# Mutational analysis of a minibinder against a YceI-like protein

The target was a lipid/polyisoprenoid-binding YceI-like domain-containing protein from a Marinimicrobia bacterium.

Target sequence: MKRLFLYIITVASILVSQDNKLEDYHITLKLHENLINDFFANMGDIEGKGKATIASYKWKLIKPRIDIEEDTILFSSKIKLSVGELKTHKDVRGWVSAHYNQETNKIQLKIEEAKVILDIDLFGNNVVLTELDIAHYFSKSFNLNGPNPMSEHIEFNLPNGEVRQIKVATNQSYMLLEKDAIIIKTALDFKE

Starting binder sequence: MEELAKALMKIFAKLVEQNPDADVEMTIPFPDGAKISMKYDPKNPEPPEVIKEKFKELFKKYLN

The predicted pose of the binder on its target:
């Protein structure tokens, strides 16, 4: 009892005097990519149609998803292409930028580029219908929330009867990528 | 005694409440090199009162 109480006062005093050290990041928020991919699955169908010289066509994304690696975020999807009764599948790949904005406390994910050529084979000839950039169908960034700013006050009585107050508050954050996840690390500050 | 623990529990509980789909971890170092860590797993979510009791138990364990 007395030992931990003394440690708590000592820790709070040391932390109040501490400055921005990397090892002072006390909070870790881990957003697994499945959370983001479940969001894609619930967006509804992403599809379009167009007209080329030879025929009208329709296309539909199948299972769009992201894959988070240690330093990059990849986009992938299949595309079902329909020209009349003719049906074929294409693969599209792209990349996603991630940015953590300290001022808004938002993680912005944006598909920057995901190009695919829609083409068909007719009578041994390859016919290009169009080139799509799937990023245009995701023109707005996806925003995920970081940890909201928080603070709490600690009051305690010193043996001499004085009352001390320490404010515990969230401070700076930074973002990093790990396999399968986005990580937000947040520091706690301890101030008188 | 436990004013620090109460403040940290409130912060942790609010983090979990505001981010129910995220893994949340809070780690507090002590001067003797010990660390107390609390985790929330969104795949196995726990009510705030359970989280508070686990955190209290970690602090009590360090006391003893």
């Amino acid at each position: 009892m007395k030992r931990l109480f003394l440690y708590i006062i000592t820790v709070a005093s040391i932390l109040v005097s501490q400055d921005n050290k990397l090892e002072d990041y006390h909070i870790t928020l881990k957003l697994h990519e499945n959370l983001i991919n479940d969001f894609f699955a619930n967006m509804g169908d992403i599809e379009g149609k167009g007209k080329a010289t030879i025929a009208s066509y329709k296309w539909k994304l199948i299972k769009p998803r992201i894959d988070i690696e240690e330093d990059t975020i990849l986009f992938s999807s299949k595309i079902k292409l329909s020209v009349g009764e003719l049906k074929t599948h294409k693969d599209v790949r792209g990349w996603v930028s991630a940015h953590y904005n300290q001022e808004t406390n938002k993680i912005q994910l944006k598909i920057e580029e995901a190009k695919v050529i829609l083409d068909i084979d007719l009578f041994g000839n390859n016919v290009v219908l169009t080139e799509l950039d799937i990023a245009h169908y995701f023109s707005k960034s996806f925003n995920l929330n970081g940890p909201n700013p928080m603070s709490e006050h600690i009051e305690f009585n010193l043996p001499n009867g004085e009352v001390r107050q320490i404010k515990v508050a969230t401070n700076q954050s930074y973002m990093l990528l790990e396999k399968d996840a986005i990580i937000i690390k947040t520091a706690l500050d301890f101030k008188e | 005694m436990e004013e620090l623990a109460k403040a940290l529990m409130k912060i942790f509980a609010k983090l979990v409440e505001q981010n129910p789909d995220a893994d949340v971890e809070m780690t507090i170092p002590f001067p003797d090199g010990a660390k107390i860590s609390m985790k929330y797993d969104p795949k196995n979510p726990e009510p705030p009162e359970v989280i508070k009791e686990k955190f209290k138990e970690l602090f009590k364990k360090y006391l003893n």

All structures and binding outcomes below were predicted from models of the complex, and none was measured.

## 1. L4K/A7V/K10L/D32E

L4K/A7V/K10L/D32E ranked far worse than the starting design, which remained the template (the best design so far). In the template, Leu4, Ala7 and Lys10 of the binder's first helix lay against a target strand at Glu152 and Ile154, while loop residue Asp32 made no lasting contact. The variant could not be placed reliably on the target, and no single mutation could be blamed.

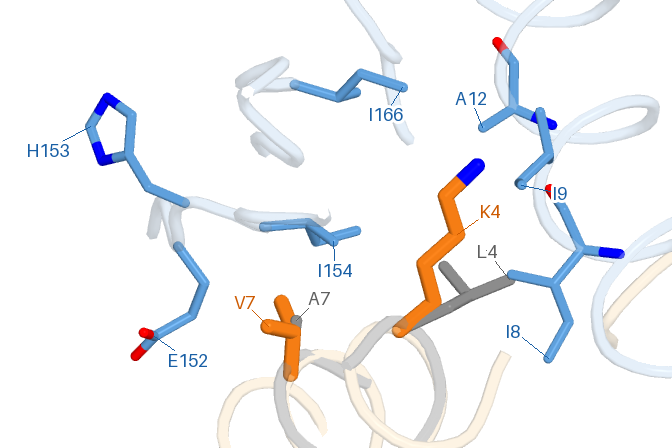
A7V and L4K are overlaid on the earlier pose near target Glu152, Ile154 and Ile166, with old side chains in gray, new ones in orange and target residues in blue. Throughout, dashed lines are the polar contacts of just the one model drawn; the description keeps to bonds found in a majority of the models.

## 2. E3Q/A7Y/I11K/V24E

Predicted binding was greatly reduced by E3Q/A7Y/I11K/V24E, and no reliable pose emerged. Binder Ile11 had contacted target Glu152 and Val168, and Val24 had rested on target Leu29. Placing charges at these partly nonpolar sites, or a large ring at Ala7, could each have been costly, but the effects were not separated.

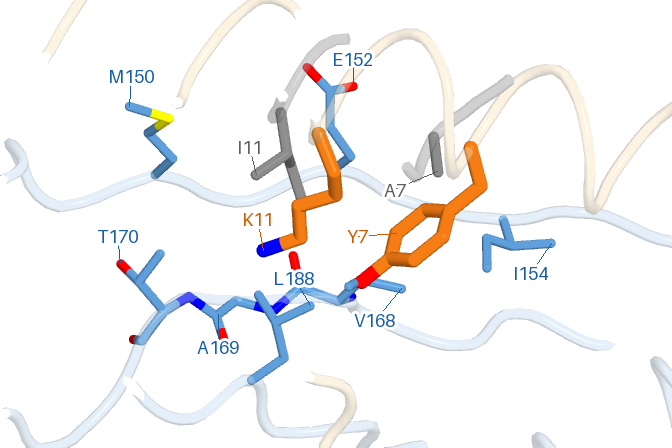
I11K and A7Y are overlaid on the earlier pose near target Glu152, Ile154 and Val168.

## 3. L8A/K14Q/D23T/I28Y

The L8A/K14Q/D23T/I28Y variant ranked much worse. Binder Gln14 still touched target Met150, and Thr23 retained the backbone hydrogen bond to target Lys30, an interaction that needs no particular side chain. However, Tyr28 lost the contact Ile28 had made with target His26, and Ala8 no longer grazed target Val168 and Leu188. The binder shifted and Ile11 left target Val168, suggesting poorer nonpolar packing despite a new contact between Leu4 and target Phe190.

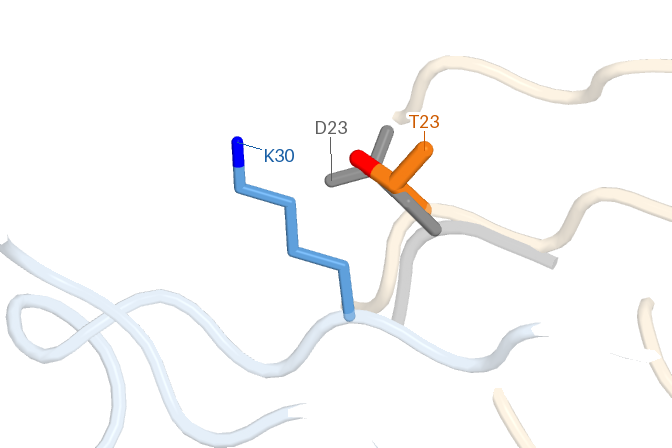
D23T is shown beside target Lys30.

## 4. M26F

M26F was predicted to be very harmful. In the binder's first strand, Phe26 kept the methionine's contact with target Ile27 and also reached Leu188. Elsewhere, binder Ile11 gained target Met150 and Phe30 lost target Val11. These changes did not clearly explain so large a penalty, although a rigid ring may fit here less well than a flexible methionine.

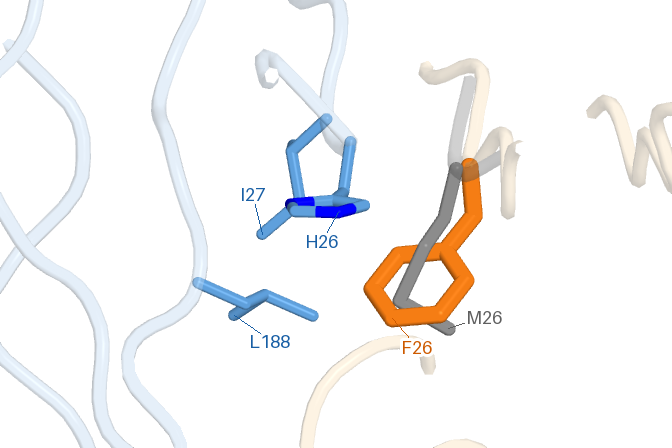
M26F is shown with target His26, Ile27 and Leu188.

## 5. E3M/L4F/I11V/E25D

Predicted affinity was far lower for E3M/L4F/I11V/E25D. Binder Met3 contacted target Glu155, Phe4 stayed on Ile154, and Asp25 preserved the backbone bond to Thr28. The shorter Val11 kept target Glu152 but exchanged Val168 for Met150. Losing reach to Val168 may have mattered, though most contacts survived and the cause remained unclear.

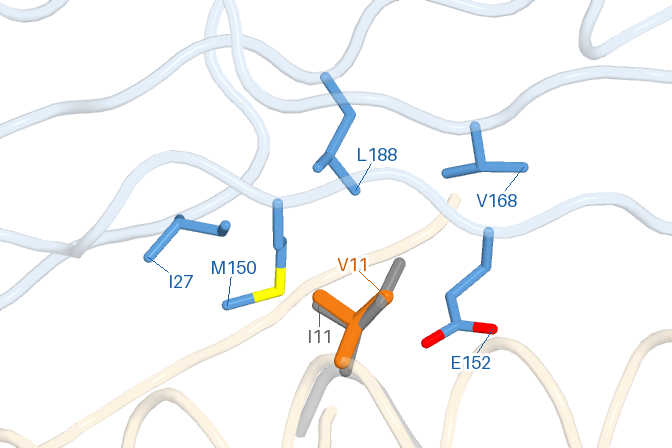
I11V is shown among target Met150, Glu152 and Val168.

## 6. D23L/P31M/Y62D/L63K

D23L/P31M/Y62D/L63K ranked worse. Binder Leu23 maintained the backbone bond to target Lys30 but no longer packed against it. The pose shifted, and contacts with the target's N-terminal segment disappeared: those of binder position 31 with Val11 and Ile14, position 62 with Tyr7, position 63 with Leu4, and Phe30 with Val11. Charged residues at 62 and 63 were plausibly poor partners for this hydrophobic segment.

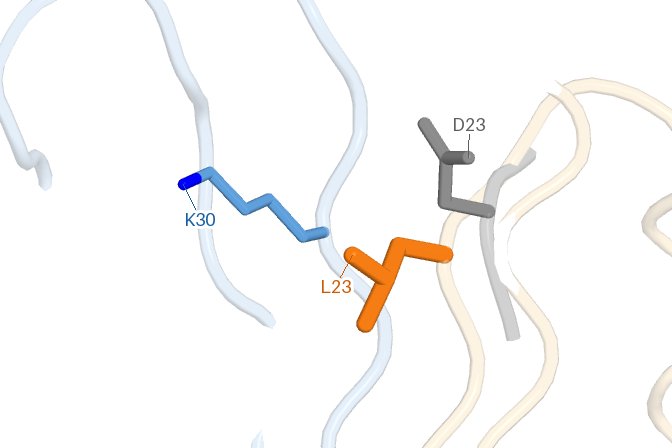
D23L is shown next to target Lys30.

## 7. N19H

N19H improved predicted binding and became the template. Position 19 lies in the loop between the binder's first helix and first strand. Histidine retained the asparagine's contact with target Leu29 and added hydrogen bonds to the backbone of target Asn145 and Gly146. Its ring can both pack and hydrogen-bond, which probably suited a site with a leucine beside available backbone groups. Binder Ile11 also gained target Met150, and Pro31 gained target Thr10.

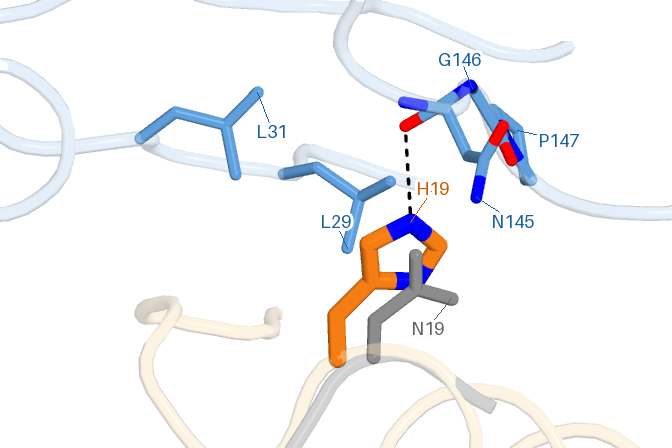
N19H is shown with target Leu29, Asn145 and Gly146.

## 8. E3L/K6M/L8S/E25K

Predicted affinity was higher for E3L/K6M/L8S/E25K, and all four mutations were carried forward. Binder Glu3 had only grazed target Ile154 and Glu155, whereas Leu3 packed against Phe156, Arg164 and Glu192. Met6 also reached target Phe156, where Lys6 had made no stable contact. Ser8 gave up the leucine's marginal contacts, and Lys25 kept the backbone bond to target Thr28.

The binder's helix settled differently: Leu4 moved from target Ile154 to Phe190, Ala7 left Glu152 and Ile154 for Phe156 and Ile166, and Lys10 and Ile11 took over Ile154. Covering target Phe156 with nonpolar side chains was a plausible source of the gain, although no mutation was tested alone.

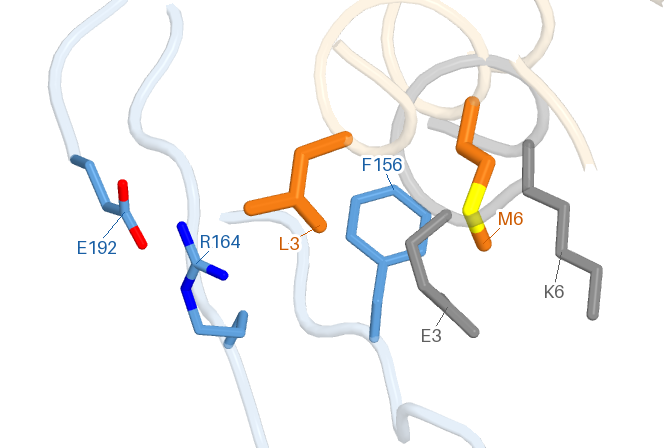
E3L and K6M are shown near target Phe156, Arg164 and Glu192, with the old binder overlaid on the new pose.

## 9. A22H

A22H sharply reduced predicted binding. In the binder's loop, Ala22 had touched target Leu29, and His22 extended to Leu31 and Leu35 as well. The pose shifted, with binder Leu15 losing target Pro147 and His19 trading its packing on Asn145 for Pro147. The larger side chain may have pushed the neighboring residues out of a better arrangement.

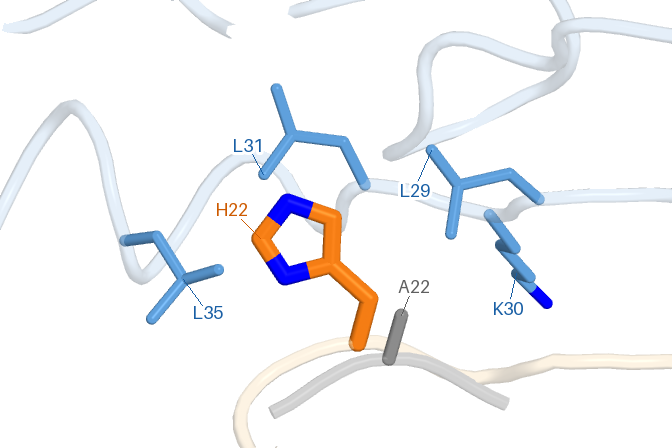
A22H is shown among target Leu29, Leu31 and Leu35.

## 10. L3R/D23N/V24L/K25F

L3R/D23N/V24L/K25F ranked far below the template and gave no dependable pose. It replaced binder Leu3 with a positive charge near target Arg164 and altered three consecutive strand residues. Of these, Asp23 had hydrogen-bonded to target His32 and the Lys30 backbone, Val24 had been marginal, and Lys25 had paired with Thr28. Either the helix or the strand changes could have been responsible.

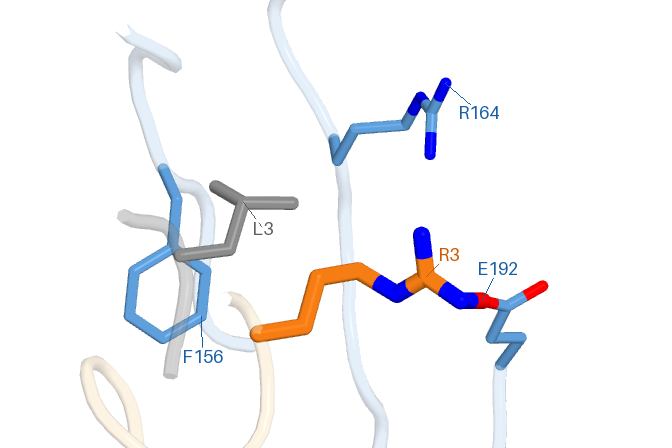
L3R is shown with target Phe156, Arg164 and Glu192.

## 11. K10S

K10S was predicted to be harmful. Binder Ser10 still touched target Ile154, but the pose shifted, bringing Met26 onto target Ile27. The long aliphatic stem of lysine may have covered the isoleucine better than serine could, though the contacts alone did not establish this.

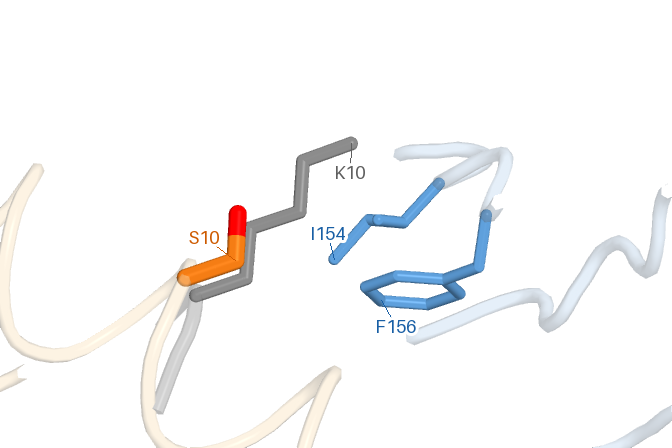
K10S is shown near target Ile154 and Phe156, with the old binder overlaid on the new pose.

## 12. L4A/L15M/A22I/I28F

With L4A/L15M/A22I/I28F, predicted affinity was much lower. Binder Ala4 remained on target Phe190, but Met15 kept Ile27 while losing Pro147, and Phe28 lost His26 and Phe190. Binder Ile22 spread from target Leu29 to Lys30, Leu31 and Leu35, and in the shifted pose Ile11 left target Ile154. As with A22H, enlarging position 22 accompanied displacement, although the other mutations may have contributed.

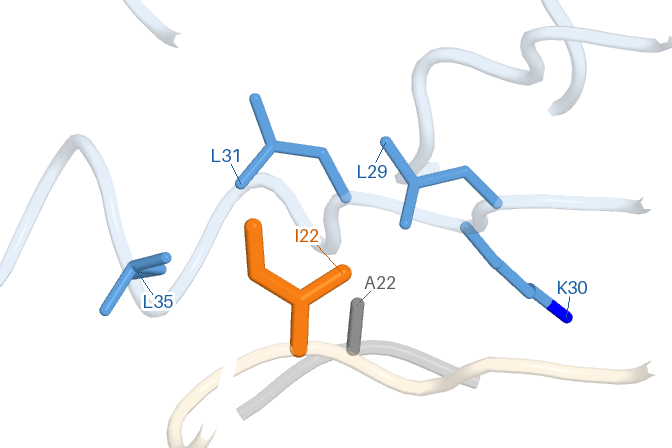
A22I is shown against target Leu29, Lys30, Leu31 and Leu35.

## 13. L3K/M6G/A7P/P29G

L3K/M6G/A7P/P29G was predicted to be highly harmful, and the model found no convincing pose. Binder Leu3, Met6 and Ala7 had all contacted target Phe156, whereas Pro29 had only brushed His26. Glycine and proline tend to destabilize helices, so the variant may have lost both the side chains covering Phe156 and the structure that positioned them.

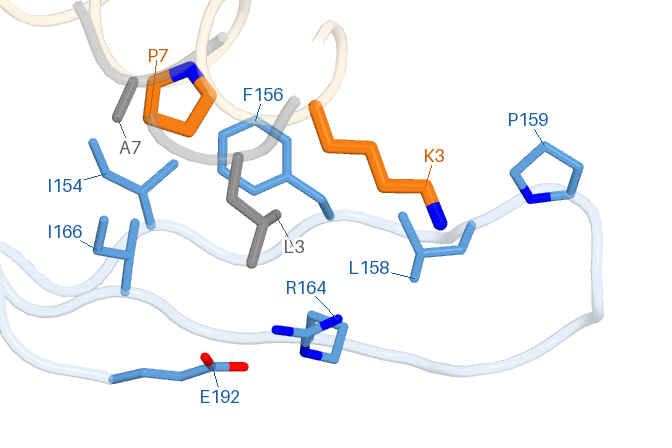
L3K and A7P are overlaid on the earlier pose near target Phe156, Arg164 and Ile166.

## 14. A7I

A7I alone ranked far worse, leaving no reliable pose. Binder Ala7 had sat against target Phe156 and Ile166. Isoleucine matches that surface in hydrophobicity, so its branched bulk was the likelier problem, preventing a close approach of the helix. The earlier variants with valine, tyrosine or proline here were consistent with this reading.

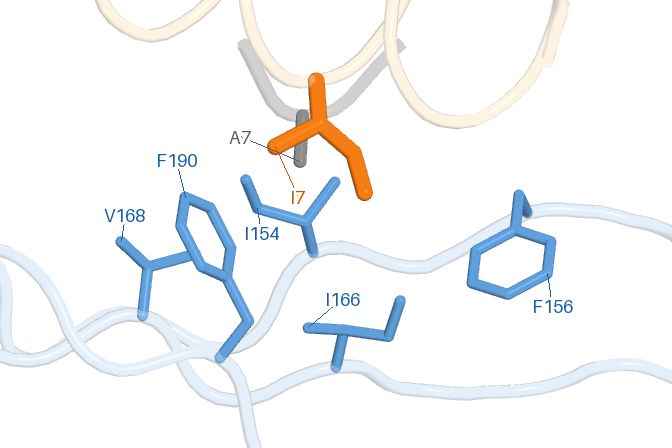
A7I is shown among target Ile154, Phe156 and Ile166.

## 15. L4A/A7D/K10V/M26Q

Predicted binding fell steeply with L4A/A7D/K10V/M26Q, which also could not be docked with confidence. The mutations shortened binder Leu4 and Lys10, which had contacted target Phe190 and Ile154, and made the lightly engaged Met26 polar. Binder Asp7 introduced both bulk and charge where alanine had faced target Phe156 and Ile166, making it a likely but unconfirmed contributor.

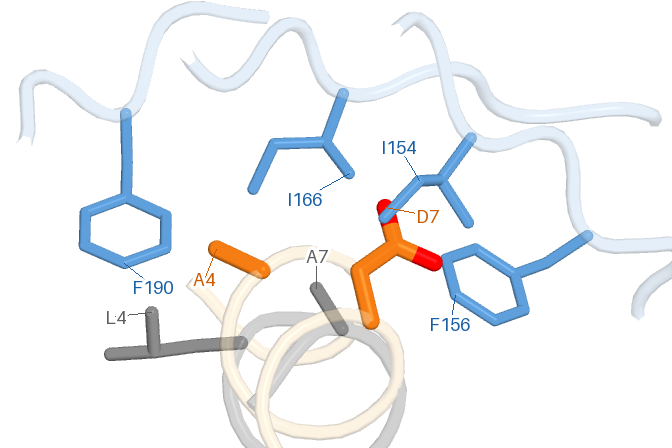
A7D and L4A are overlaid on the earlier pose near target Phe156, Ile166 and Phe190.

## 16. I11L

I11L left predicted binding essentially unchanged, and the template kept Ile11. Binder Leu11 retained target Phe190 but exchanged Ile154 and Val168 for Pro149. This helix position apparently tolerated an aliphatic side chain of the same size, and contact with Val168 was not essential in itself.

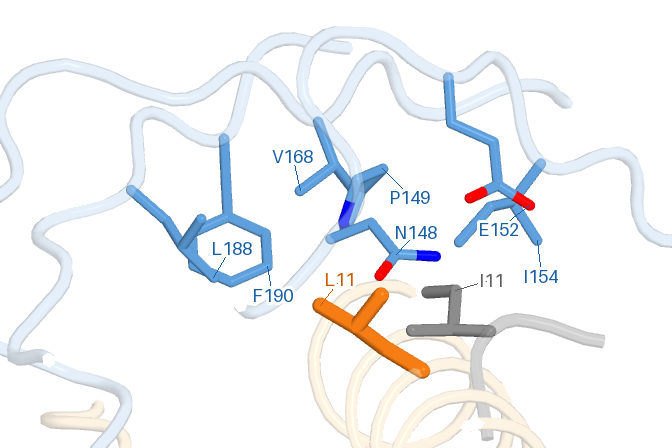
I11L is shown with target Pro149, Ile154, Val168 and Phe190.

## 17. L4K/K14R/Q18E/I28L

L4K/K14R/Q18E/I28L ranked better and was adopted as the template. Binder Lys4 still lay against target Phe190, presumably through its aliphatic stem, and Arg14 preserved the salt bridge Lys14 had formed with target Glu152. Neither Gln18 nor Glu18 made a stable contact. Binder Leu28 lost target His26 and Phe190, while Met26 and Pro29 gained His26.

Repacking around target His26 may have helped, but the contacts did not single out a cause. L4K had also appeared in variant 1, showing that a mutation from a poorly ranked combination can be acceptable in another setting.

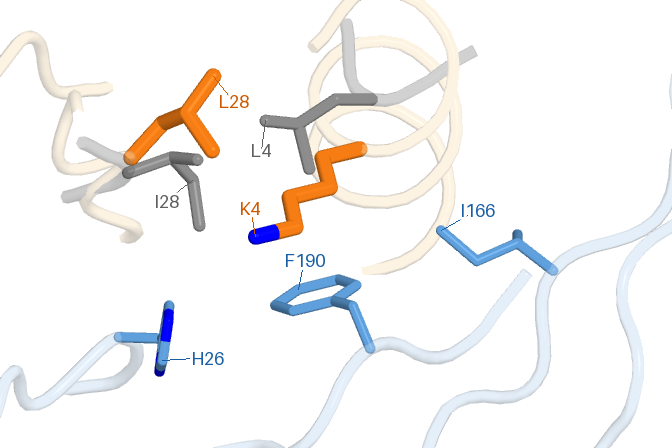
L4K and I28L are shown with target His26, Ile166 and Phe190.

## 18. L3N/I11Y/D32N/A34V

Predicted affinity was far lower for L3N/I11Y/D32N/A34V, so the template was retained. Binder Asn3 kept target Phe156 but lost Arg164, Ile166 and Glu192, while Asn32 and Val34 made no lasting contact. Binder Tyr11 left target Val168 to reach Ile27, Met150, Thr170 and Leu188, and hydrogen-bonded to the Asn148 backbone. The pose shifted, and binder Met26 and Pro29 came off target His26. The tyrosine's new contacts evidently did not offset the losses, and its bulk may have driven the displacement.

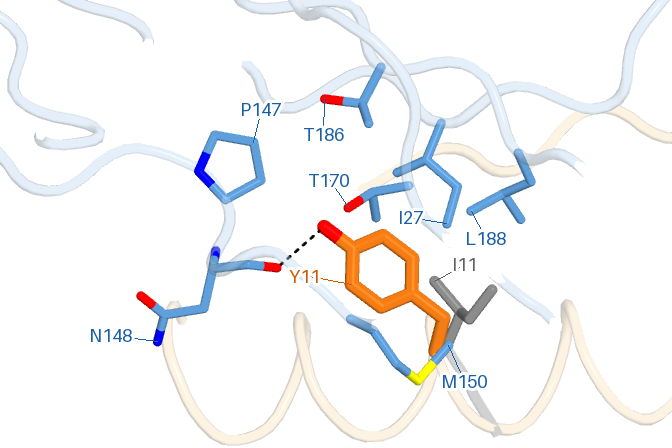
I11Y is shown near target Ile27, Asn148, Met150 and Leu188, with the old binder overlaid on the new pose.

## Final design

Variant 17 was the best overall, carrying E3L/L4K/K6M/L8S/K14R/Q18E/N19H/E25K/I28L relative to the start. It ranked far better than the starting design, and its interface was predicted with confidence.

Final binder sequence: MELKAMASMKIFARLVEEHPDADVKMTLPFPDGAKISMKYDPKNPEPPEVIKEKFKELFKKYLN

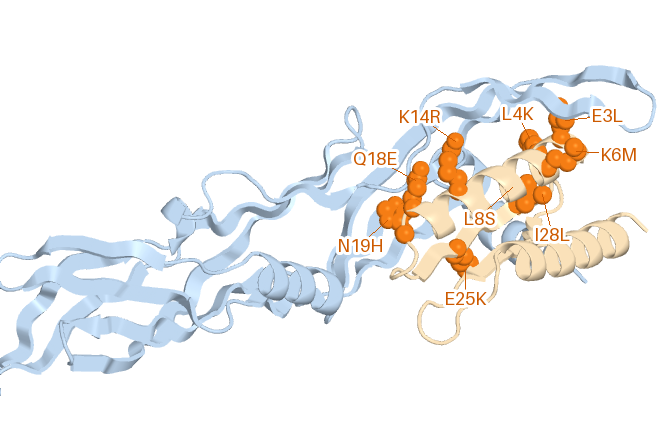
The final complex is shown with the target in pale blue, the binder in pale orange and the side chains that differ from the start as orange spheres.

## What the predictions favor for this target

The predictions favored a helix laid across the target's nonpolar strand residues. Binder Leu3 and Met6 covered target Phe156, suggesting a preference for aliphatic side chains there, and position 7 was best left as alanine. Position 11, by target Val168, accepted isoleucine or leucine, and Leu15 contacted target Ile27 and Pro147. Lysine served at position 4 against target Phe190 and outranked serine at position 10 against Ile154. A positive residue at 14 paired with target Glu152.

In the binder's loop, the models preferred histidine at 19, packing on target Leu29 and hydrogen-bonding to the Gly146 backbone, and a small alanine at 22. The binder's strand paired through the backbone of positions 23, 25 and 27 with target Lys30, Thr28 and His26. Binder Asp23 added a hydrogen bond to target His32, and Met26 packed against His26 and Ile27.

The clearest changes to avoid were added bulk at binder positions 7 and 22, an aromatic ring at 26, and shortening Lys10 to serine. Polar residues at 3, charged or aromatic residues at 11, and aromatic residues at 28 also accompanied poor rankings, though only in combinations. Larger side chains often touched more of the target yet lowered predicted binding, probably because they disturbed the fit of their neighbors.